The binder covers a surface of a Bacillota PadR family transcriptional regulator that is built from a helix end and its adjoining loop, neighbouring strands, and the face of a second helix. Charged side chains, glutamines and exposed hydrophobic groups all lie within this patch.

Target sequence: MAKSSPYESGELTESIFLILLVLTRPTYGYRIMQQLKDMIDDVIVGPATMYTTLKKMKDAGWISEVSEDEGRILYEITQKGQKILLLDYQKKKNVMGLAKAFLEEEQ

Starting antibody Fv: VH: EVQLVESGGNLVQPGGSLRLSCEVSGFTLSSYRMSWVRQAPGQGLEWLSIIRYAGRTNYAESVKDRFTISRPDSKNTLYLQMNSLRAEDTGTYFCARLDGDVLPSFGVWGQGTTVTVSS VL: DIQMTQSPSSLSASVGDRVTITCQASQDISLFLNWYQQKPGKAPKLLIYGASNLHTGVSSKFSGSGSGTHFTLTISSLQPEDIATYYCQQTDLFTSSFGGGTKVEIK

Structure prediction before any mutation:
Amino acid sequence: MAKSSPYESGELTESIFLILLVLTRPTYGYRIMQQLKDMIDDVIVGPATMYTTLKKMKDAGWISEVSEDEGRILYEITQKGQKILLLDYQKKKNVMGLAKAFLEEEQ
Amino acid sequence: EVQLVESGGNLVQPGGSLRLSCEVSGFTLSSYRMSWVRQAPGQGLEWLSIIRYAGRTNYAESVKDRFTISRPDSKNTLYLQMNSLRAEDTGTYFCARLDGDVLPSFGVWGQGTTVTVSS
Amino acid sequence: DIQMTQSPSSLSASVGDRVTITCQASQDISLFLNWYQQKPGKAPKLLIYGASNLHTGVSSKFSGSGSGTHFTLTISSLQPEDIATYYCQQTDLFTSSFGGGTKVEIK
Repeated sequence: MAKSSPYESGELTESIFLILLVLTRPTYGYRIMQQLKDMIDDVIVGPATMYTTLKKMKDAGWISEVSEDEGRILYEITQKGQKILLLDYQKKKNVMGLAKAFLEEEQ
Repeated sequence: EVQLVESGGNLVQPGGSLRLSCEVSGFTLSSYRMSWVRQAPGQGLEWLSIIRYAGRTNYAESVKDRFTISRPDSKNTLYLQMNSLRAEDTGTYFCARLDGDVLPSFGVWGQGTTVTVSS
Repeated sequence: DIQMTQSPSSLSASVGDRVTITCQASQDISLFLNWYQQKPGKAPKLLIYGASNLHTGVSSKFSGSGSGTHFTLTISSLQPEDIATYYCQQTDLFTSSFGGGTKVEIK
């Protein structure tokens, strides 16, 4: 099994995970980068990477275009995208739980 | 401070219509997903509908085509329009606020309004 | 559509008993599982969200566990004020369904 793409494996990159989080609420494509910066200071996603990522996420059925107004596309997570997001959240939570056992000693 | 108050429950005949209201206070209605849930006498809870951001809605199959959830802009009132009412629609109707964008839950409930559908 | 099956439909236990209520989902719902308490004539009250997170102001006698398809609610020491019907709920951002409820009584 070749798992080279998050859209085939469901193993999300950090940027994809964060974009899905933002899109749990309808968000215009041109505003996503600013919202990420407002939420997480050290996350920088360039315009080309953002729009390429949005196209791939849309093609995978993880997000949809809710409306289009004067060239402004409003995106929102789909039901499929929400399931993908939560599955990856669970994987991340399990990894952090394992890391906690190694990094924090019980008293 | 956060409150949901349902009203508009009444006695109606089968085939009739009724509009329920849920007045909210202590928060901005449009900033949250909102839902209606009903409970027939002596029975369990039944989810009916959700209104999400940007006016998007979903319905339980049992009420799809007969019920409409709405919240007009600039008002802090959620509505449930119920048409073609049947005896099995009898029950207490609650509005609920959904909290959380990733792990949603019905964190705030009203006290309910009673609808009776009877000849 | 997702069906939620609660067990038992009713139970009777003594004061001080540990009580366990189970909830089974017809398909994998990850952590999309909440628990509510409802007393006669009252609105439901959220106890647990996301399978295991205690809602603000809820007693730590309540705890939740599970993921995927099998979930439990535990009351560590049953008291008279815990007489109620308990509901599990599957919900994502789009749809929801409730279990049939578990009526808890004291012997």

Residues are numbered sequentially along each chain, not by an antibody scheme. All structures and binding outcomes here come from computation rather than measurement.

At the start, the heavy chain covers target Thr24, Arg25 and Pro26 and forms salt bridges with target Arg25 and Glu76. The light chain lies along the target helix from Gln79 to Gln90. Each candidate is made from, and compared with, the current lead, which is initially this design.

## Candidate 1

Heavy-chain R33K is paired with light-chain L31M. The arginine, in CDR-H1, hydrogen-bonds to the backbone of target Thr24, and the leucine, in CDR-L1, rests against target Gln90.

Predicted affinity falls, so the starting design stays. Methionine keeps the Gln90 contact, but lysine finds no steady partner, perhaps because it lacks arginine's reach and hydrogen-bonding geometry.

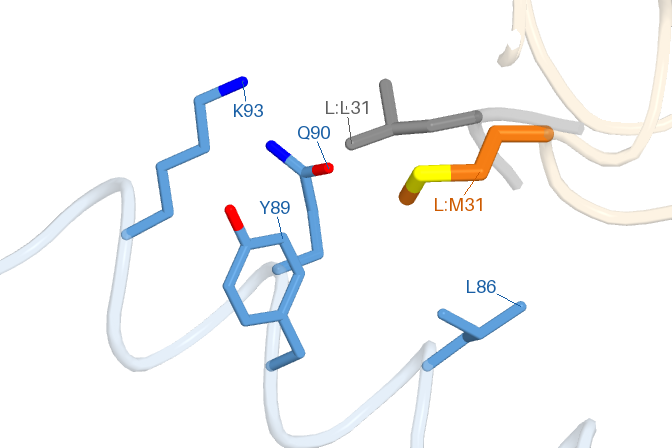
Light-chain L31M is shown near target Leu86 and Gln90, with the old side chain gray, the new one orange and target residues blue. Dashes in these pictures mark polar contacts in a single prediction; the text goes by what most predictions agree on, which may be fewer bonds.

## Candidate 2

Heavy-chain P104L replaces a CDR-H3 proline that grazes target Gln82. Light-chain D92Q replaces a CDR-L3 aspartate hydrogen-bonded to target Gln79.

The pair is predicted to impair binding and is dropped. No reliable pose emerges, so contacts cannot explain the result.

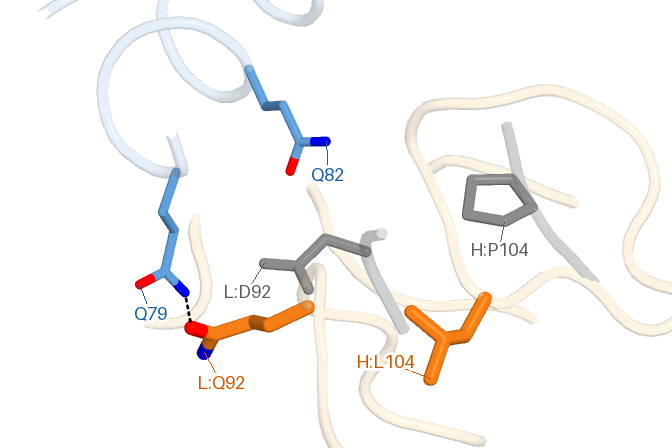
Light-chain D92Q and heavy-chain P104L appear with target Gln79 and Gln82.

## Candidate 3

Light-chain L31H and F32Q alter neighbours in CDR-L1. The leucine touches target Gln90, while the phenylalanine lies against target Gln82 and Leu86.

Predicted affinity rises, and this candidate becomes the current lead. Histidine still meets Gln90 and glutamine meets Leu86, although heavy-chain Tyr53 loses its hydrogen bond to target Arg25. Polar side chains may suit this glutamine-rich helix, but neither mutation can be credited alone.

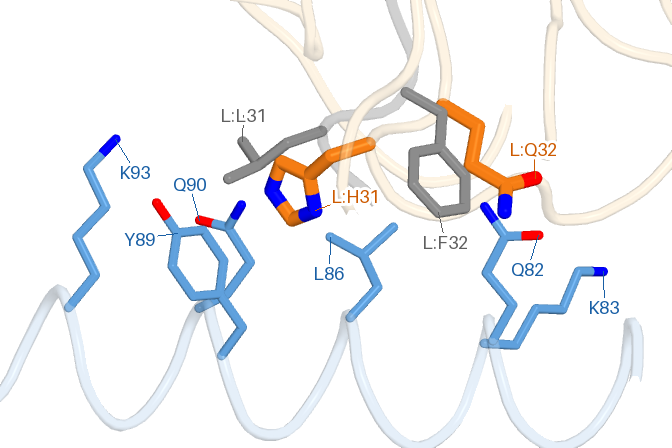
Light-chain L31H and F32Q face target Gln82, Leu86 and Gln90.

## Candidate 4

Heavy-chain Y53Q changes a CDR-H2 tyrosine lying on target Arg25 and Pro26. Light-chain L93W changes a CDR-L3 leucine that nestles against target Thr24 and Gln82, its backbone hydrogen-bonded to the latter.

The modelled interface deteriorates sharply, and the current lead stands. Glutamine keeps only Pro26, while tryptophan additionally reaches target Ile77. Lost packing on Arg25, or crowding by the larger ring, may outweigh that new contact.

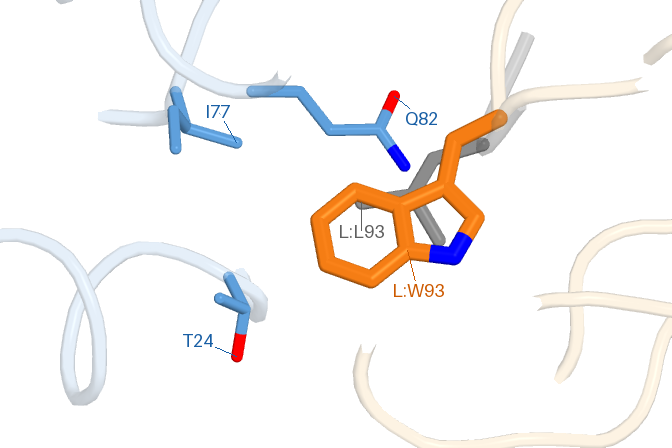
Light-chain L93W sits among target Thr24, Ile77 and Gln82.

## Candidate 5

Heavy-chain A54L enlarges a CDR-H2 alanine that skims target Pro26 and Leu74. Light-chain D92E lengthens the aspartate bonded to target Gln79.

This candidate is expected to be a weaker binder and is set aside. Leucine packs against Pro26, but glutamate touches Gln79 without the hydrogen bond. Heavy-chain Arg33 and Arg52 also lose their bonds to the target, suggesting that the added bulk shifts the fit.

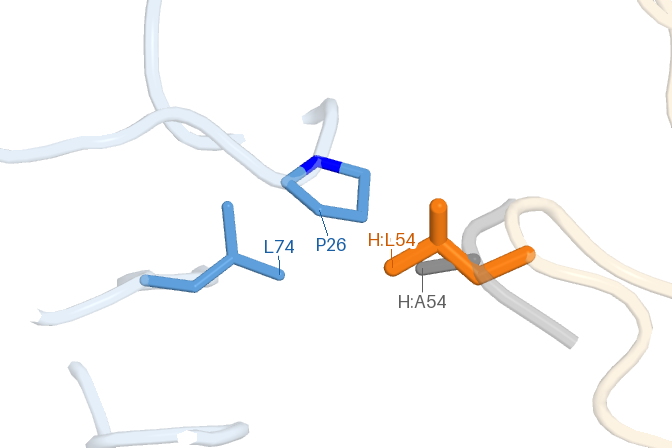
Heavy-chain A54L is drawn beside target Pro26 and Leu74.

## Candidate 6

Heavy-chain L103K and light-chain L93Y replace two leucines, the first reaching from CDR-H3 to target Leu86, the second touching target Thr24 and Gln82.

Predicted affinity falls steeply, and neither mutation is kept. With no dependable pose, a charge beside hydrophobic Leu86 and an oversized ring are only possible causes.

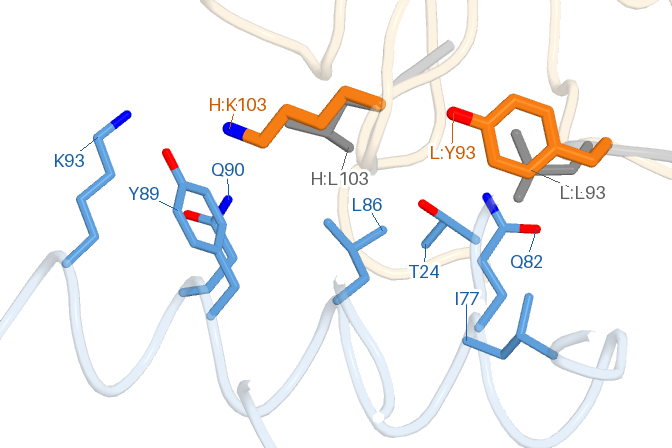
Light-chain L93Y and heavy-chain L103K appear with target Thr24, Gln82 and Leu86.

## Candidate 7

Heavy-chain D101T replaces a CDR-H3 aspartate that touches target Thr24 and forms a salt bridge with target Arg25. Light-chain D92Y replaces the hydrogen-bond partner of target Gln79.

Together they are predicted to be very damaging and are discarded. Threonine gains hydrogen bonds to Thr24 and, through its backbone, target Gln82, but cannot pair with the arginine's charge. Tyrosine only brushes target Lys83 and Leu86. The new bonds apparently cannot replace those of the aspartates.

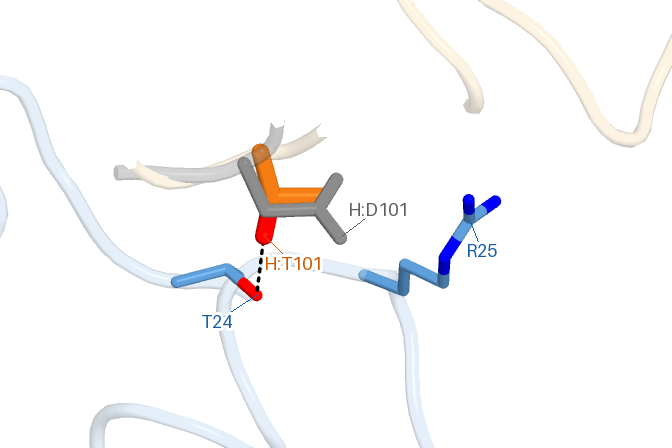
Heavy-chain D101T lies beside target Thr24 and Arg25.

## Candidate 8

Heavy-chain S31P alters a CDR-H1 serine in marginal contact with target Arg25. Heavy-chain R52Q alters a CDR-H2 arginine salt-bridged to target Glu76.

A much weaker binder is expected, so the current lead remains. The proline backbone hydrogen-bonds to Arg25, but glutamine scarcely reaches Glu76. The lost charge pair is the likelier cause.

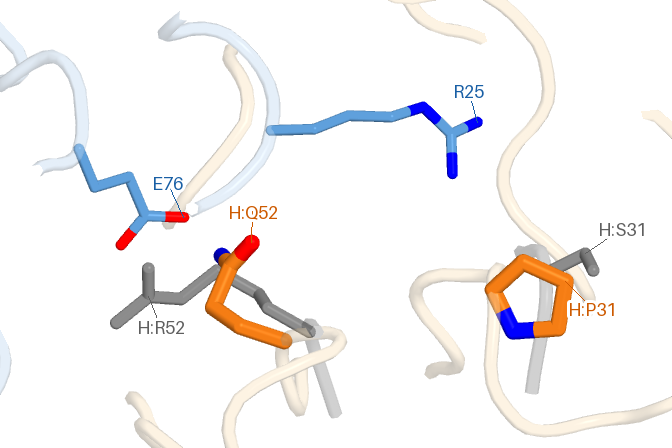
Heavy-chain S31P and R52Q are shown with target Arg25 and Glu76.

## Candidate 9

Heavy-chain Y53R exchanges the ring covering target Arg25 and Pro26. Light-chain Q27N shortens a CDR-L1 glutamine that grazes target Lys83.

The combination is predicted to impair binding severely and is dropped. The new arginine keeps both packing contacts but brings a positive charge close to Arg25, which probably repels it. Asparagine makes no lasting contact.

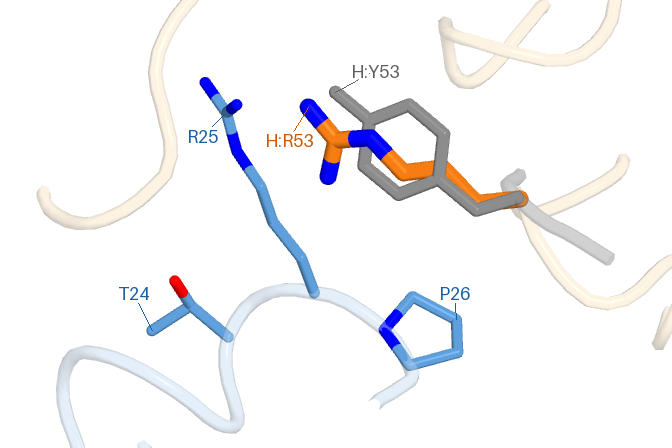
Heavy-chain Y53R faces target Thr24, Arg25 and Pro26.

## Candidate 10

Light-chain N53Y changes a CDR-L2 asparagine just within reach of target Lys93. Light-chain F94L changes a CDR-L3 phenylalanine resting on target Thr78 and Gln79.

Predicted affinity falls far below that of the current lead, which is retained. The pose is uncertain. Leucine may cover the start of the helix less well than a flat ring, though the tyrosine could also be responsible.

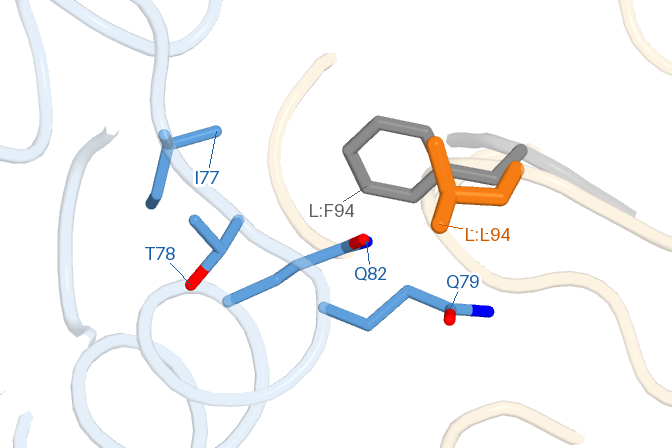
Light-chain F94L, laid onto the earlier design's pose, is shown near target Thr78 and Gln79.

## Candidate 11

Light-chain H31R replaces the histidine on target Gln90, and light-chain L93F replaces the leucine against target Thr24 and Gln82.

The modelled interface deteriorates greatly, and both are discarded. Arginine adds a hydrogen bond to Gln90 and phenylalanine reaches target Ile77, so local contacts do not explain the loss. As in the tryptophan candidate, heavy-chain Asp101 stops packing against target Arg25, hinting that a ring here disturbs the wider fit.

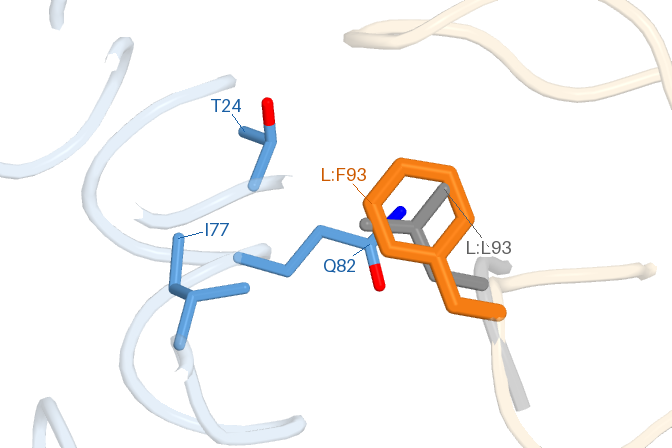
Light-chain L93F is drawn with target Thr24, Ile77 and Gln82.

## Candidate 12

Light-chain D92S and L93D alter adjacent residues, the aspartate bonded to target Gln79 and the leucine touching target Thr24 and Gln82.

The pair is predicted to be highly damaging and goes no further. No trustworthy pose is available, but placing a carboxylate where leucine packs plausibly carries a desolvation cost.

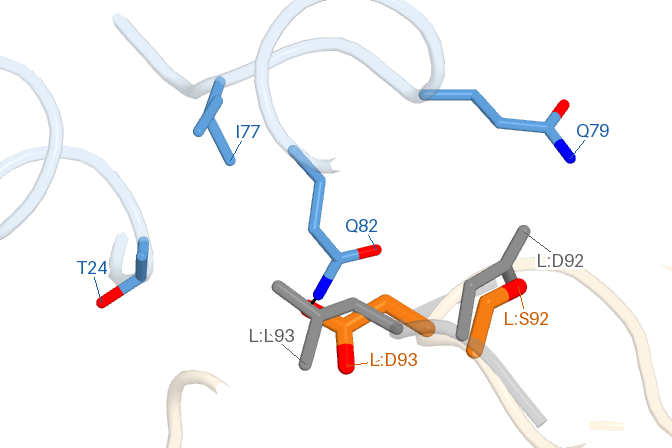
Light-chain D92S and L93D appear with target Thr24, Gln79 and Gln82.

## Candidate 13

Heavy-chain D101G removes the side chain salt-bridged to target Arg25. Light-chain D28L changes a CDR-L1 residue whose backbone hydrogen-bonds to target Lys83.

Predicted affinity falls sharply, leaving the current lead in place. Glycine has no steady contact, leucine hardly meets Lys83, and heavy-chain Arg33 loses its bond to target Thr24. The missing salt bridge is again a likely contributor.

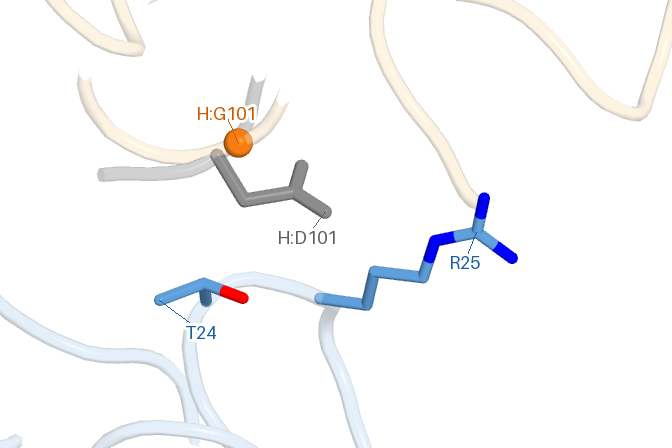
Heavy-chain D101G is shown beside target Thr24 and Arg25.

## Candidate 14

Light-chain H31I substitutes the histidine against target Gln90, while light-chain D92Q substitutes the aspartate bonded to target Gln79.

The result is expected to be a weaker binder and is not kept. Isoleucine preserves the Gln90 contact, but glutamine only skims target Gln79 and Gln82. Neighbouring light-chain Leu93 loses its packing on target Thr24 and its backbone bond, suggesting that the aspartate helps position CDR-L3.

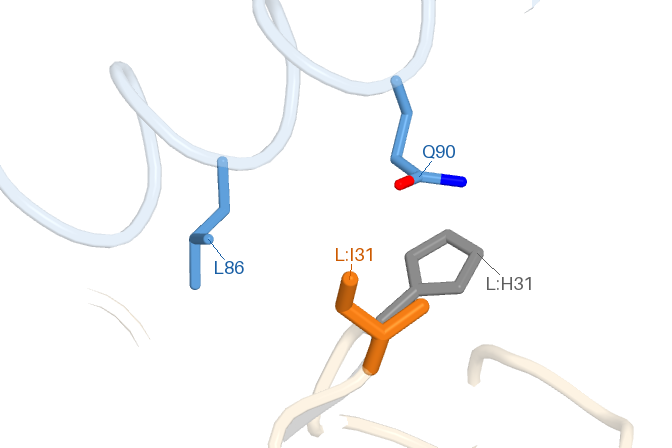
Light-chain H31I lies near target Leu86 and Gln90.

## Candidate 15

Heavy-chain D101L replaces the charged partner of target Arg25, and light-chain F94N replaces the ring on target Thr78 and Gln79.

These mutations are predicted to impair binding greatly and are dropped. The complex cannot be modelled with confidence, though giving up both a salt bridge and aromatic packing is a reasonable explanation.

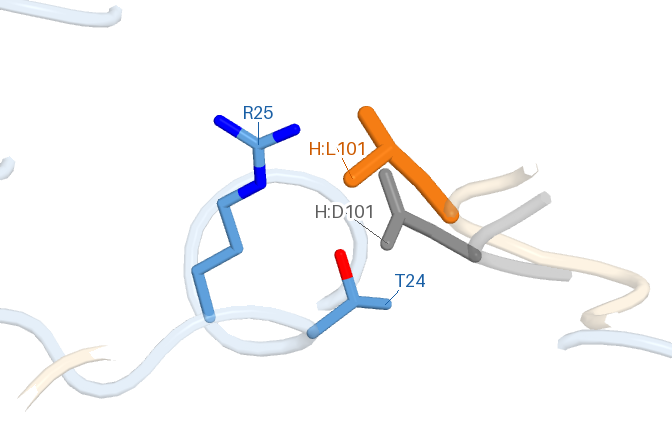
Heavy-chain D101L appears with target Thr24 and Arg25.

## Candidate 16

Heavy-chain P104L is now combined with light-chain Q27R. The original residues make only glancing contact, with target Gln82 and Lys83 respectively.

The modelled interface deteriorates, and the current lead stays. Neither new side chain holds a target contact, and heavy-chain Asp101 loses its packing on target Arg25. Proline may matter by shaping CDR-H3, which would fit both candidates that replace it.

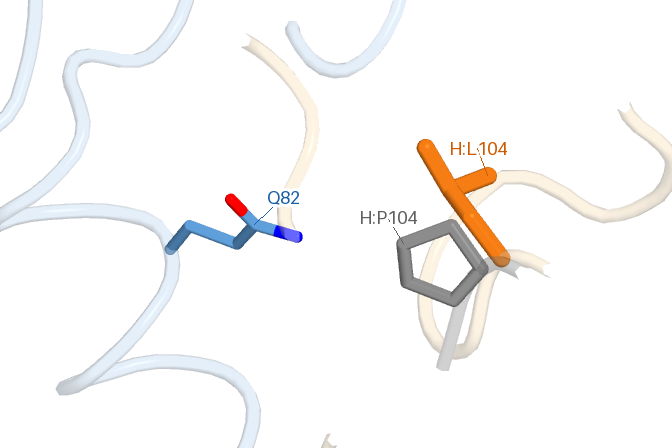
Heavy-chain P104L is drawn near target Gln82.

## Candidate 17

Heavy-chain Y53F removes the hydroxyl from the ring on target Arg25 and Pro26. Light-chain N53D puts a negative charge on the residue grazing target Lys93.

The pair is predicted to improve binding, and this candidate becomes the current lead. Phenylalanine keeps both packing contacts, and aspartate forms a salt bridge with Lys93. Elsewhere, target Arg25 comes near the like-charged heavy-chain Arg33 and loses packing with heavy-chain Asp101. The new salt bridge plausibly helps, although neither mutation is tested alone.

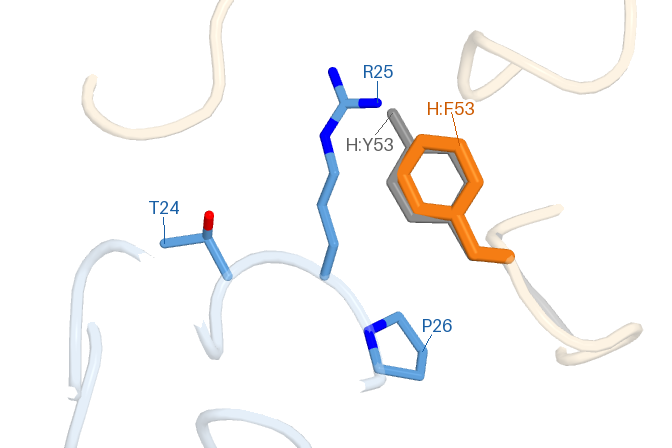
Heavy-chain Y53F faces target Thr24, Arg25 and Pro26.

## The final design

Candidate 17 is the best design overall, carrying heavy-chain Y53F and light-chain L31H, F32Q and N53D. Its interface is modelled with confidence, and it is expected to be a much stronger binder than the starting design.

Final sequence: VH: EVQLVESGGNLVQPGGSLRLSCEVSGFTLSSYRMSWVRQAPGQGLEWLSIIRFAGRTNYAESVKDRFTISRPDSKNTLYLQMNSLRAEDTGTYFCARLDGDVLPSFGVWGQGTTVTVSS VL: DIQMTQSPSSLSASVGDRVTITCQASQDISHQLNWYQQKPGKAPKLLIYGASDLHTGVSSKFSGSGSGTHFTLTISSLQPEDIATYYCQQTDLFTSSFGGGTKVEIK

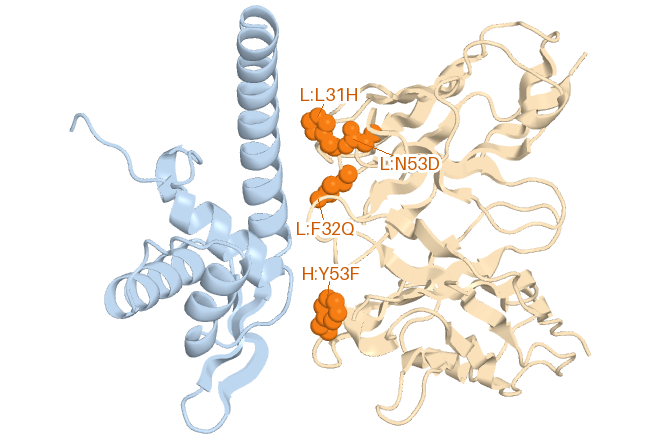
The whole final complex is shown with the target pale blue, the binder pale orange and side chains that differ from the start as orange spheres.

## What the target wants

Because the mutations come in pairs, preferences at single positions remain inferences. The predictions favor complementary charges: heavy-chain Asp101 against target Arg25, heavy-chain Arg52 and Arg56 against target Glu76, and light-chain Asp53 against target Lys93. They also favor keeping the hydrogen bonds from heavy-chain Arg33 to target Thr24 and from light-chain Asp92 to target Gln79.

For packing, the predictions favor aromatic rings at heavy-chain 53 and light-chain 94, leucines at heavy-chain 103 and light-chain 93, and the polar pair of light-chain His31 and Gln32 along the helix, with proline retained at heavy-chain 104. They disfavor an aromatic or acidic residue at light-chain 93, a positive charge at heavy-chain 53, and trading an established salt bridge for neutral contacts.